# Mutational steps in a helical minibinder modelled against an SRPBCC domain

A glycine set between a proline and an isoleucine marked one loop of the binding site on the target, an SRPBCC domain-containing protein from Bacteroidota. The site also took in neighbouring loops and strands with both acidic and hydrophobic side chains. The binder was an 86-residue minibinder that met it with two helices. All structures, and the effect of every mutation, were computed rather than measured.

Target sequence: MIANVKNQNFYRTITVNVPAGEAMKKISQVNHWWAKNFKGKAEKMNDKFTVRFGETFVDFQVTELVPDKKVTWKVTDCYLHWIDNKKEWVDTEVVFEISSKNNSTKIDFTHIGMVPGIECYSDCEQGWNGHVTESLFKLITEGKGMPE

Starting binder: NKKAIRKLRKQLEKLEEQMEYMQEVIQQSLQQFAEVIQQATGGTPSDADTLRIIQVNLRVAFRHLFRLRRRYRRLMRLYRALKAAQ

A model of the two together, with the target as the first chain:
Amino acid sequence: MIANVKNQNFYRTITVNVPAGEAMKKISQVNHWWAKNFKGKAEKMNDKFTVRFGETFVDFQVTELVPDKKVTWKVTDCYLHWIDNKKEWVDTEVVFEISSKNNSTKIDFTHIGMVPGIECYSDCEQGWNGHVTESLFKLITEGKGMPE
Amino acid sequence: NKKAIRKLRKQLEKLEEQMEYMQEVIQQSLQQFAEVIQQATGGTPSDADTLRIIQVNLRVAFRHLFRLRRRYRRLMRLYRALKAAQ
Repeated sequence: MIANVKNQNFYRTITVNVPAGEAMKKISQVNHWWAKNFKGKAEKMNDKFTVRFGETFVDFQVTELVPDKKVTWKVTDCYLHWIDNKKEWVDTEVVFEISSKNNSTKIDFTHIGMVPGIECYSDCEQGWNGHVTESLFKLITEGKGMPE
Repeated sequence: NKKAIRKLRKQLEKLEEQMEYMQEVIQQSLQQFAEVIQQATGGTPSDADTLRIIQVNLRVAFRHLFRLRRRYRRLMRLYRALKAAQ
């Protein structure tokens, strides 16, 4: 019951037929599934990186990394150009949790702080649906994602 | 003019809905926070992580509510000024 706090935040699950280590590696290849304009690294604890879409940017730091199981990116700064609250993502966290069973790997994506009713929710929900459930899924399963 | 006043009224109504919704999100998050505190038997790492997540959600929600309230007050002053000049 209390464990449902996670359900208040934007949450999606994909399942892929690759080992957990391969899924984790593909997640770190941010420019292959999310943003062509990607600077920095997302491979190790404390790594910093930036994604950019025109005037919009988001700065991240890897703040948690459990090999083959979990990675967390904390938003340290951002500029969401199309909304009034340009820094709405600051202090929020993007979390990937990986679990394997037999020949199947589940990736649970959560954006902590992305709660219904914030300014970007509808737009950011559509963006994450495209990038995570379609683009990242294709990168992992077909070897080529659809970054913007 | 009547067109400008009507437009402002619609904007104010939208802001009222957004503020009410955000207040509900905050109330739900505070309820969840209280429930974790009451049901925690030993202060486990999982409980601590859950509380941290709720605190992030509350911080984001309060920041947004504060911005909505500021915008509402500004537009309400403009609306009242236009009504008084009508």

Each step was made on the template, the best design up to that point, and compared with it.

## 1. V25->A and I54->L

Binder V25, in helix 1, rested on target V115, and I54, in helix 2, on target V5. Relative to the template, the variant was predicted to bind about the same, and it was not kept. A25 made no lasting contact, L54 still met V5, and binder Q32 gained a hydrogen bond to target Q8. The V115 contact was either minor or compensated.

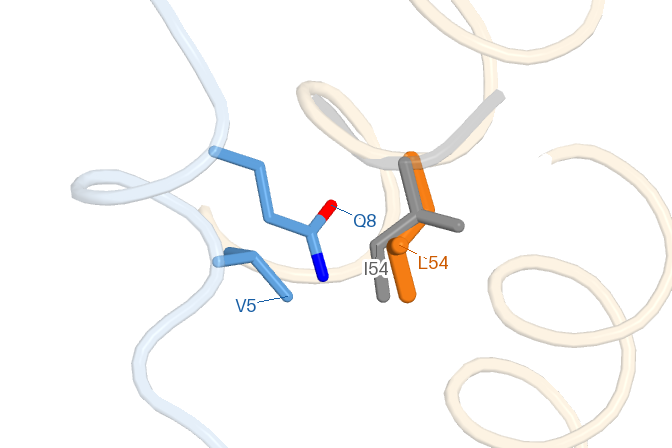
I54->L beside target V5 and Q8, with the old side chain gray, the new one orange and target residues blue. These views use one predicted model apiece and draw its polar contacts as dashes; the text counts only contacts that most of the models share.

## 2. V36->F and R59->H

Binder V36 (helix 1) lay against target I2, while R59 (helix 2) only grazed target D91. Predicted binding was judged equivalent, and the template stayed. F36 found no stable partner, and H59 packed against and hydrogen-bonded to D91. Binder N57 lost its contacts with target N9 and V115, so gains and losses may have cancelled.

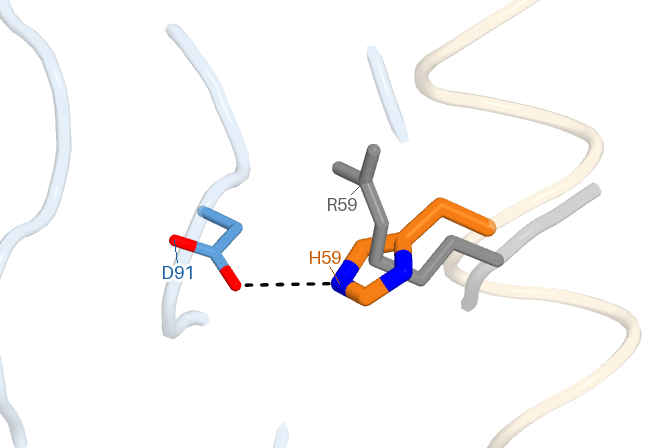
R59->H with target D91.

## 3. Y21->T and V36->P

In helix 1, binder Y21 covered target P116 and G117, and V36 touched target I2. The predicted outcome was essentially no change in affinity, and neither mutation was retained. T21 scarcely reached the loop, and P36 had no lasting contact. Tolerance of both phenylalanine and proline suggested that position 36 contributed little.

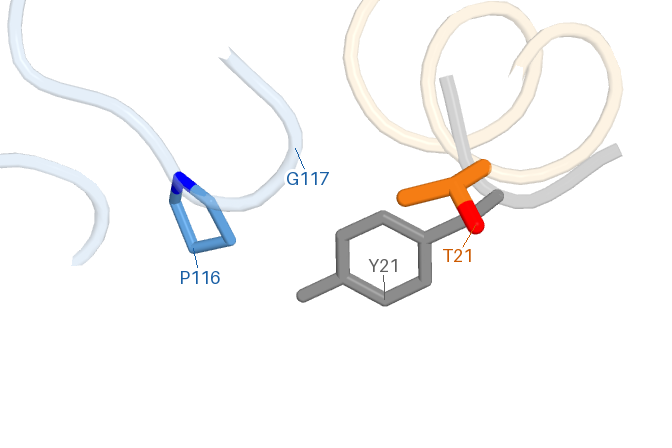
Y21->T with target P116 and G117.

## 4. R52->A and N57->Y

In helix 2, binder R52 formed a salt bridge with target E93. Binder N57 hydrogen-bonded to target N9 and the G113 backbone and leaned on V115. The variant was predicted to bind far worse than the template and was discarded. It could not be placed reliably on the target. Loss of the salt bridge, or a bulky ring in a site fitted to a small amide, could have been responsible.

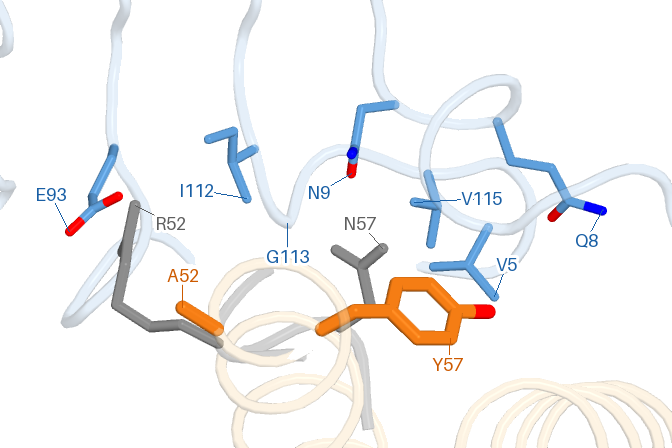
N57->Y and R52->A with target residues including N9, E93, G113 and V115.

## 5. I53->V, R59->N and V60->W

All three positions lay in helix 2. Binder I53 contacted target V5 and I112, R59 brushed D91, and V60 lightly touched T92, G113 and I118. Modelled binding was judged far worse, and the template was unchanged. No dependable binding arrangement emerged. Tryptophan may have been too large for position 60, although the mutations were not separated.

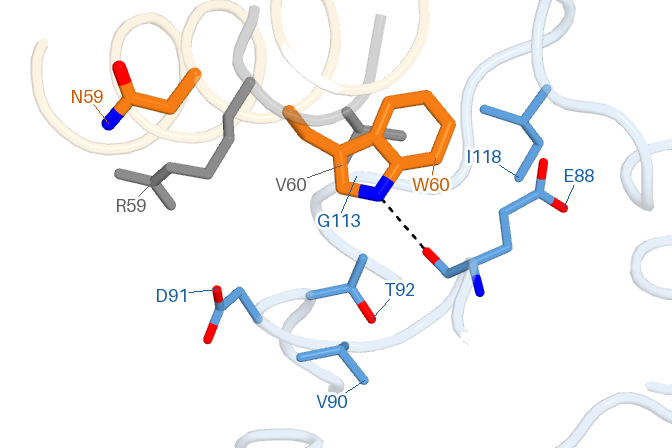
V60->W and R59->N with target residues including D91, T92, G113 and I118.

## 6. Y21->K and I53->L

Binder Y21 sat on target P116 and G117, and binder I53 on target V5 and I112. The prediction was a loss of affinity, and the pair was dropped. K21 reached G117 but not P116, L53 kept the isoleucine's partners, and binder N57 left target V115. These modest changes did not clearly explain the result, since T21 had given up more loop contact without evident cost.

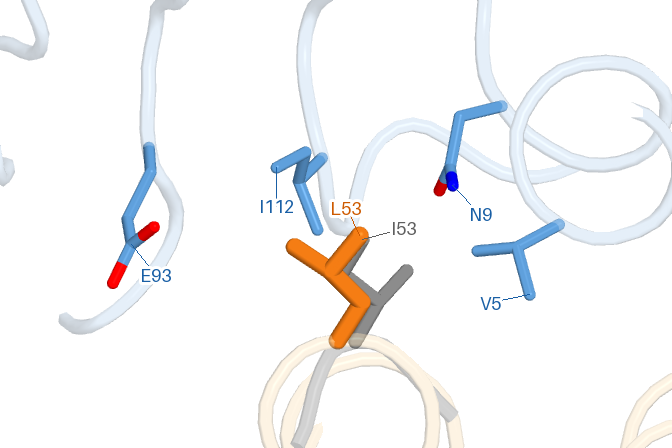
I53->L with target V5, N9, E93 and I112.

## 7. Y21->L, M22->L and R59->K

Binder Y21 and M22 lay along the target loop, the first on P116 and G117, the second on G117 and I118. Binder R59 was at the fringe of target D91. Relative to the template, this variant was predicted to bind better, and it became the new template. L21 preserved the tyrosine's contacts, L22 touched only G117, and K59 packed against D91 in a salt bridge. That charge pair was a plausible source of the gain, though the leucines may have shared the credit.

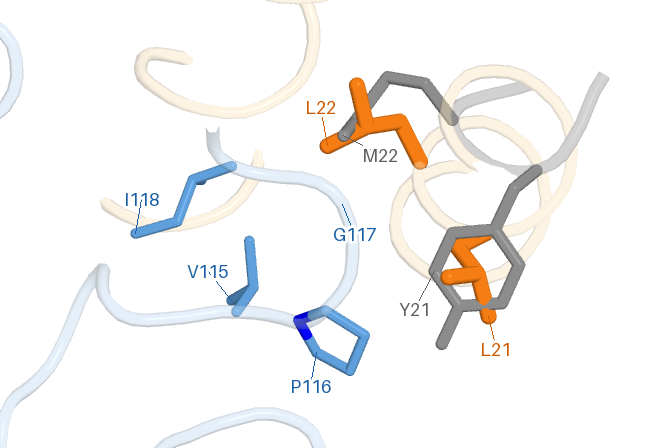
M22->L and Y21->L with target V115, P116, G117 and I118.

## 8. I53->W, N57->S and V60->N

Binder I53 rested on target I112 and binder V60 on target G113, while binder N57 engaged target N9, G113 and V115. Predicted binding was judged worse, and the variant was set aside. W53 spread over target K6, V95, E97 and I112, and N60 still met G113, but S57 held only the hydrogen bond to N9. The broader tryptophan contact may not have repaid what the shorter serine gave up.

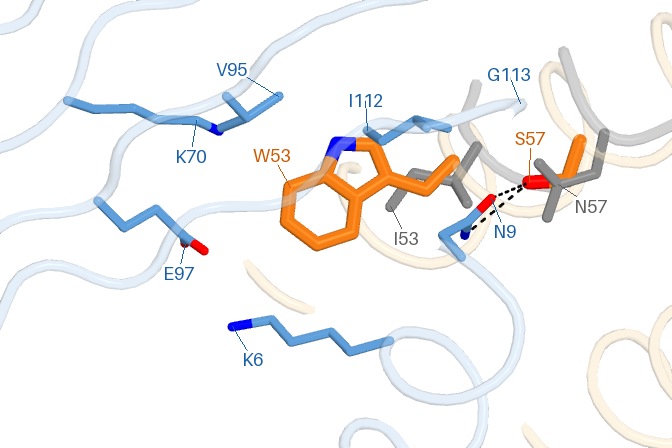
I53->W and N57->S with target residues including K6, N9, V95, E97, I112 and G113.

## 9. Q18->N and R67->Y

Binder Q18 (helix 1) touched target G117. Binder R67 (helix 2) made a salt bridge and a backbone hydrogen bond with target D84 and lay against N85. The predicted outcome was a gain of affinity, and both mutations were carried forward.

N18 stayed on G117. Y67 packed against D84 and N85, hydrogen-bonding to both backbones and to the D84 side chain. Nearby, binder R71 gained a salt bridge with target E119, and binder V60 reached target T92. A ring bearing a hydroxyl appeared to suit this polar loop even without a positive charge.

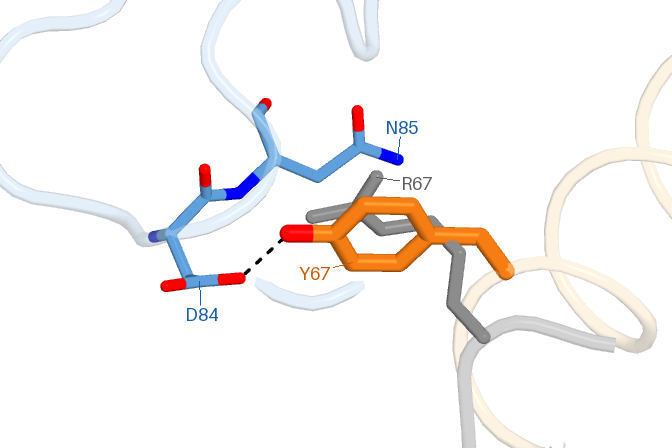
R67->Y with target D84 and N85.

## 10. L21->I and Y67->K

Binder L21 covered target P116 and G117, and binder Y67 was seated on target D84 and N85. The variant was expected to bind worse than the template and was not adopted. I21 kept the same partners, whereas K67 made only a hydrogen bond to N85. Binder N18 and V60 also lost contact with target G117 and T92, respectively. Removal of the tyrosine's packing and backbone bonds seemed the likelier cause.

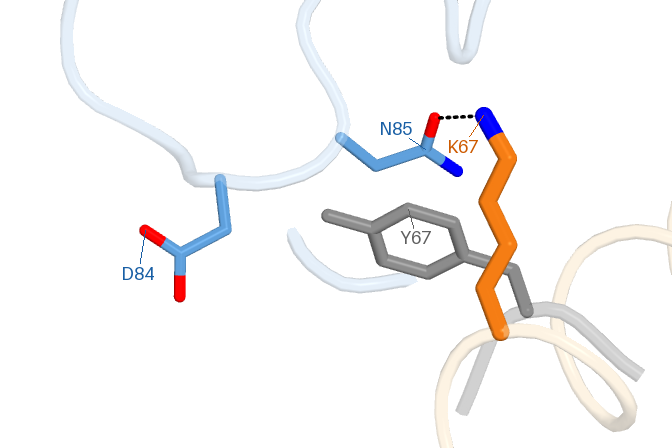
Y67->K with target D84 and N85.

## 11. Q32->T, R52->I and Y67->Q

Binder Q32 (helix 1) skimmed target V5 and Q8, R52 paired with target E93, and Y67 held target D84 and N85. Computed binding was judged worse, so the template stood. T32 packed on target I2 and V5, but I52 hardly reached E93, and Q67 retained just a hydrogen bond to N85. The salt bridge between binder D49 and target K70 also disappeared. The losses along helix 2 probably outweighed the added packing.

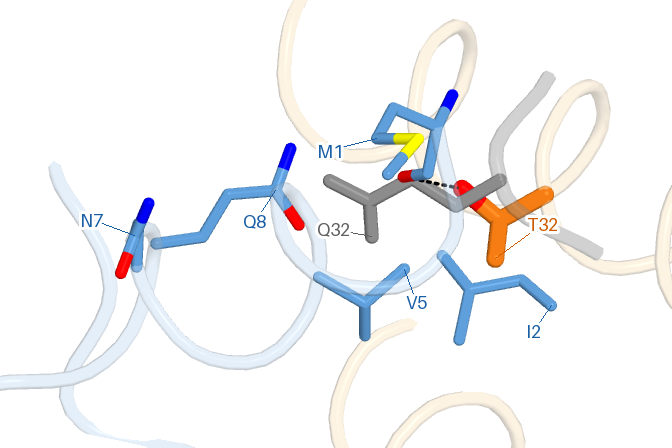
Q32->T with target residues including I2, V5 and Q8.

## 12. T50->A, V60->A and R63->K

In helix 2, binder T50 contacted target V5, and V60 contacted target T92 and G113. Binder R63 bonded to the backbones of target E88 and V90 and formed a salt bridge with D91. A loss of affinity was predicted, and the mutations were rejected. A50 merely brushed target I2, A60 kept only G113, and K63 kept only the V90 bond. Lysine probably could not serve several acceptors as arginine's guanidinium group had, though the alanines also removed packing.

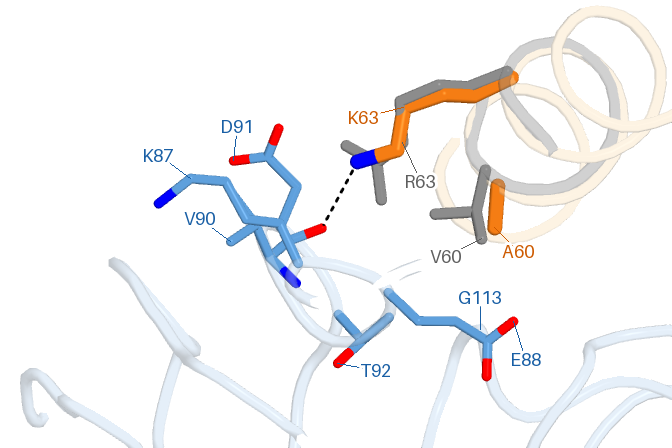
R63->K and V60->A with target residues including E88, V90, D91, T92 and G113.

## 13. I53->R and H64->N

Binder I53 lay on target I112. Binder H64 (helix 2) hydrogen-bonded to target N85 and the E88 backbone and packed against E88 and I118. The variant was predicted to bind better than the template and replaced it.

R53 maintained the I112 contact and added a salt bridge with target E97, despite approaching the positive K70. N64 kept only the N85 bond, and binder N57 regained target V115. Arginine plausibly fitted because its aliphatic stem could cover a hydrophobic residue while its tip reached an acid, but it was never tested alone.

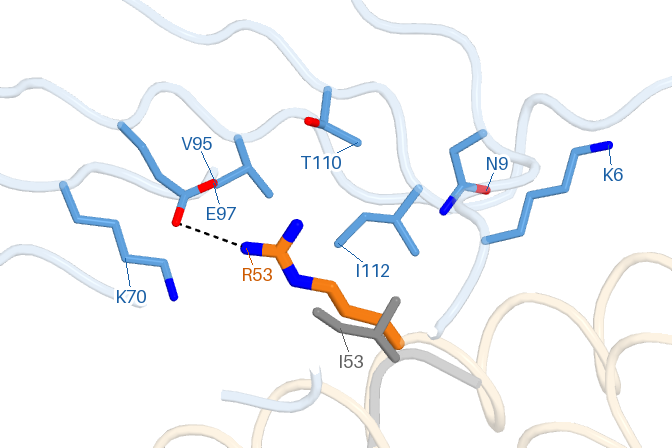
I53->R with target residues including K70, E97 and I112.

## 14. L22->Y, D47->I and R53->E

Binder L22 touched target G117, D47 (helix 2) touched target I2, and R53 spanned target I112 and E97. Predicted binding was judged far worse, and the variant was abandoned. The binder shifted on the target. Y22 moved onto I118, I47 had no stable contact, and E53 kept I112 without the salt bridge. Binder N18, L21 and V25 lost contacts with the target's V115 to G117 stretch. Charge reversal near E97 and a bulkier residue against the loop were both possible causes.

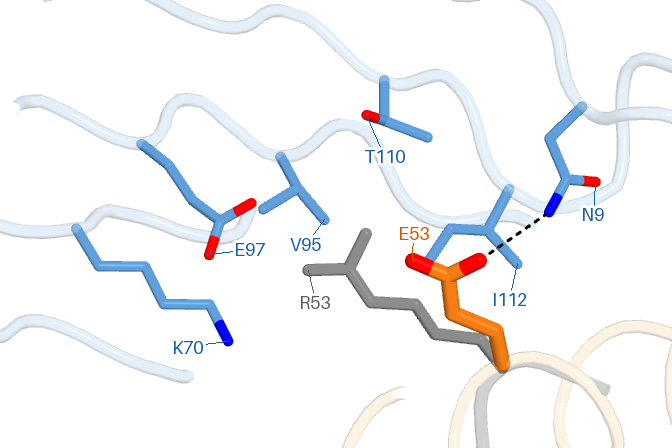
R53->E with target residues including K70, E97 and I112.

## 15. Q28->N, Q31->E and D49->E

In helix 1, binder Q28 hydrogen-bonded to target Q8, and Q31 had no regular partner. Binder D49 (helix 2) paired with target K70 while lying near the acidic E64. The prediction was little or no change in affinity, and the template was retained. N28 kept the Q8 bond and added packing, E31 remained free of the target, and E49 preserved the K70 salt bridge. The conservative exchanges apparently did much the same work.

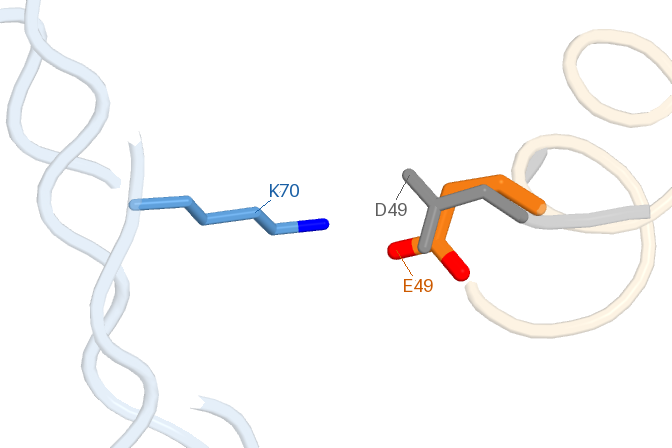
D49->E with target K70.

## 16. E20->P and Q28->N

Binder E20 (helix 1) made no persistent contact, and binder Q28 was bonded to target Q8. Relative to the template, the variant was expected to bind about the same, and it was not taken up. P20 likewise stayed clear of the target, and N28 again bonded to and packed against Q8. Either amide seemed adequate at position 28.

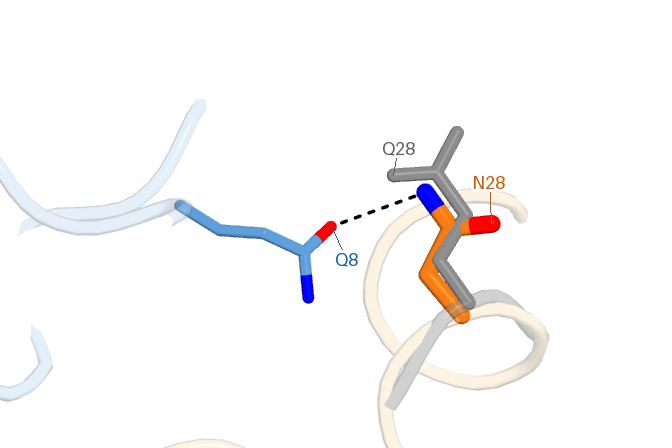
Q28->N with target Q8.

## The best design

The template from step 13 was the best overall, carrying Q18->N, Y21->L, M22->L, I53->R, R59->K, H64->N and R67->Y. It was predicted to bind far better than the starting design, through a confidently modelled interface.

Final binder: NKKAIRKLRKQLEKLEENMELLQEVIQQSLQQFAEVIQQATGGTPSDADTLRRIQVNLKVAFRNLFYLRRRYRRLMRLYRALKAAQ

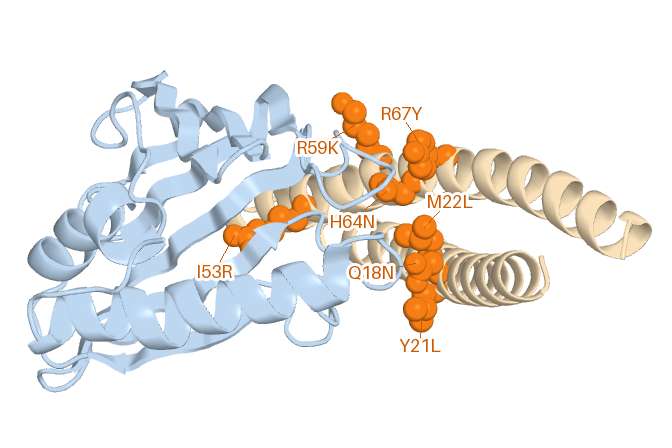
The final complex, with the target pale blue, the binder pale orange and side chains that differ from the start as orange spheres.

## What the predictions favored

Because mutations always came in groups, these preferences were inferences. Helix 2 carried most of the polar interface, and the predictions favored positive side chains facing the target's acids: binder R52 at E93, R53 at E97, K59 and R63 at D91, and R71 at D84 and E119. Binder position 49 accepted either acid opposite target K70. At binder position 67, tyrosine was preferred against target D84 and N85, with the smaller N64 bonding to N85 alongside it.

Near the middle of the site, the models favored an asparagine at binder position 57 for target N9 and G113, and a compact valine at 60 for target T92 and G113. Helix 1 covered target P116 and G117 with leucine at 21, supported by N18 and L22, and offered an amide at 28 to target Q8. Binder positions 20, 31 and 36 appeared permissive.

The changes to avoid were those found in variants with lower predicted affinity: large aromatics at binder positions 22, 53, 57 or 60, an acid at 53, shortened side chains at 57 or 60, loss of arginine at 52 or 63, and lysine or glutamine in place of Y67.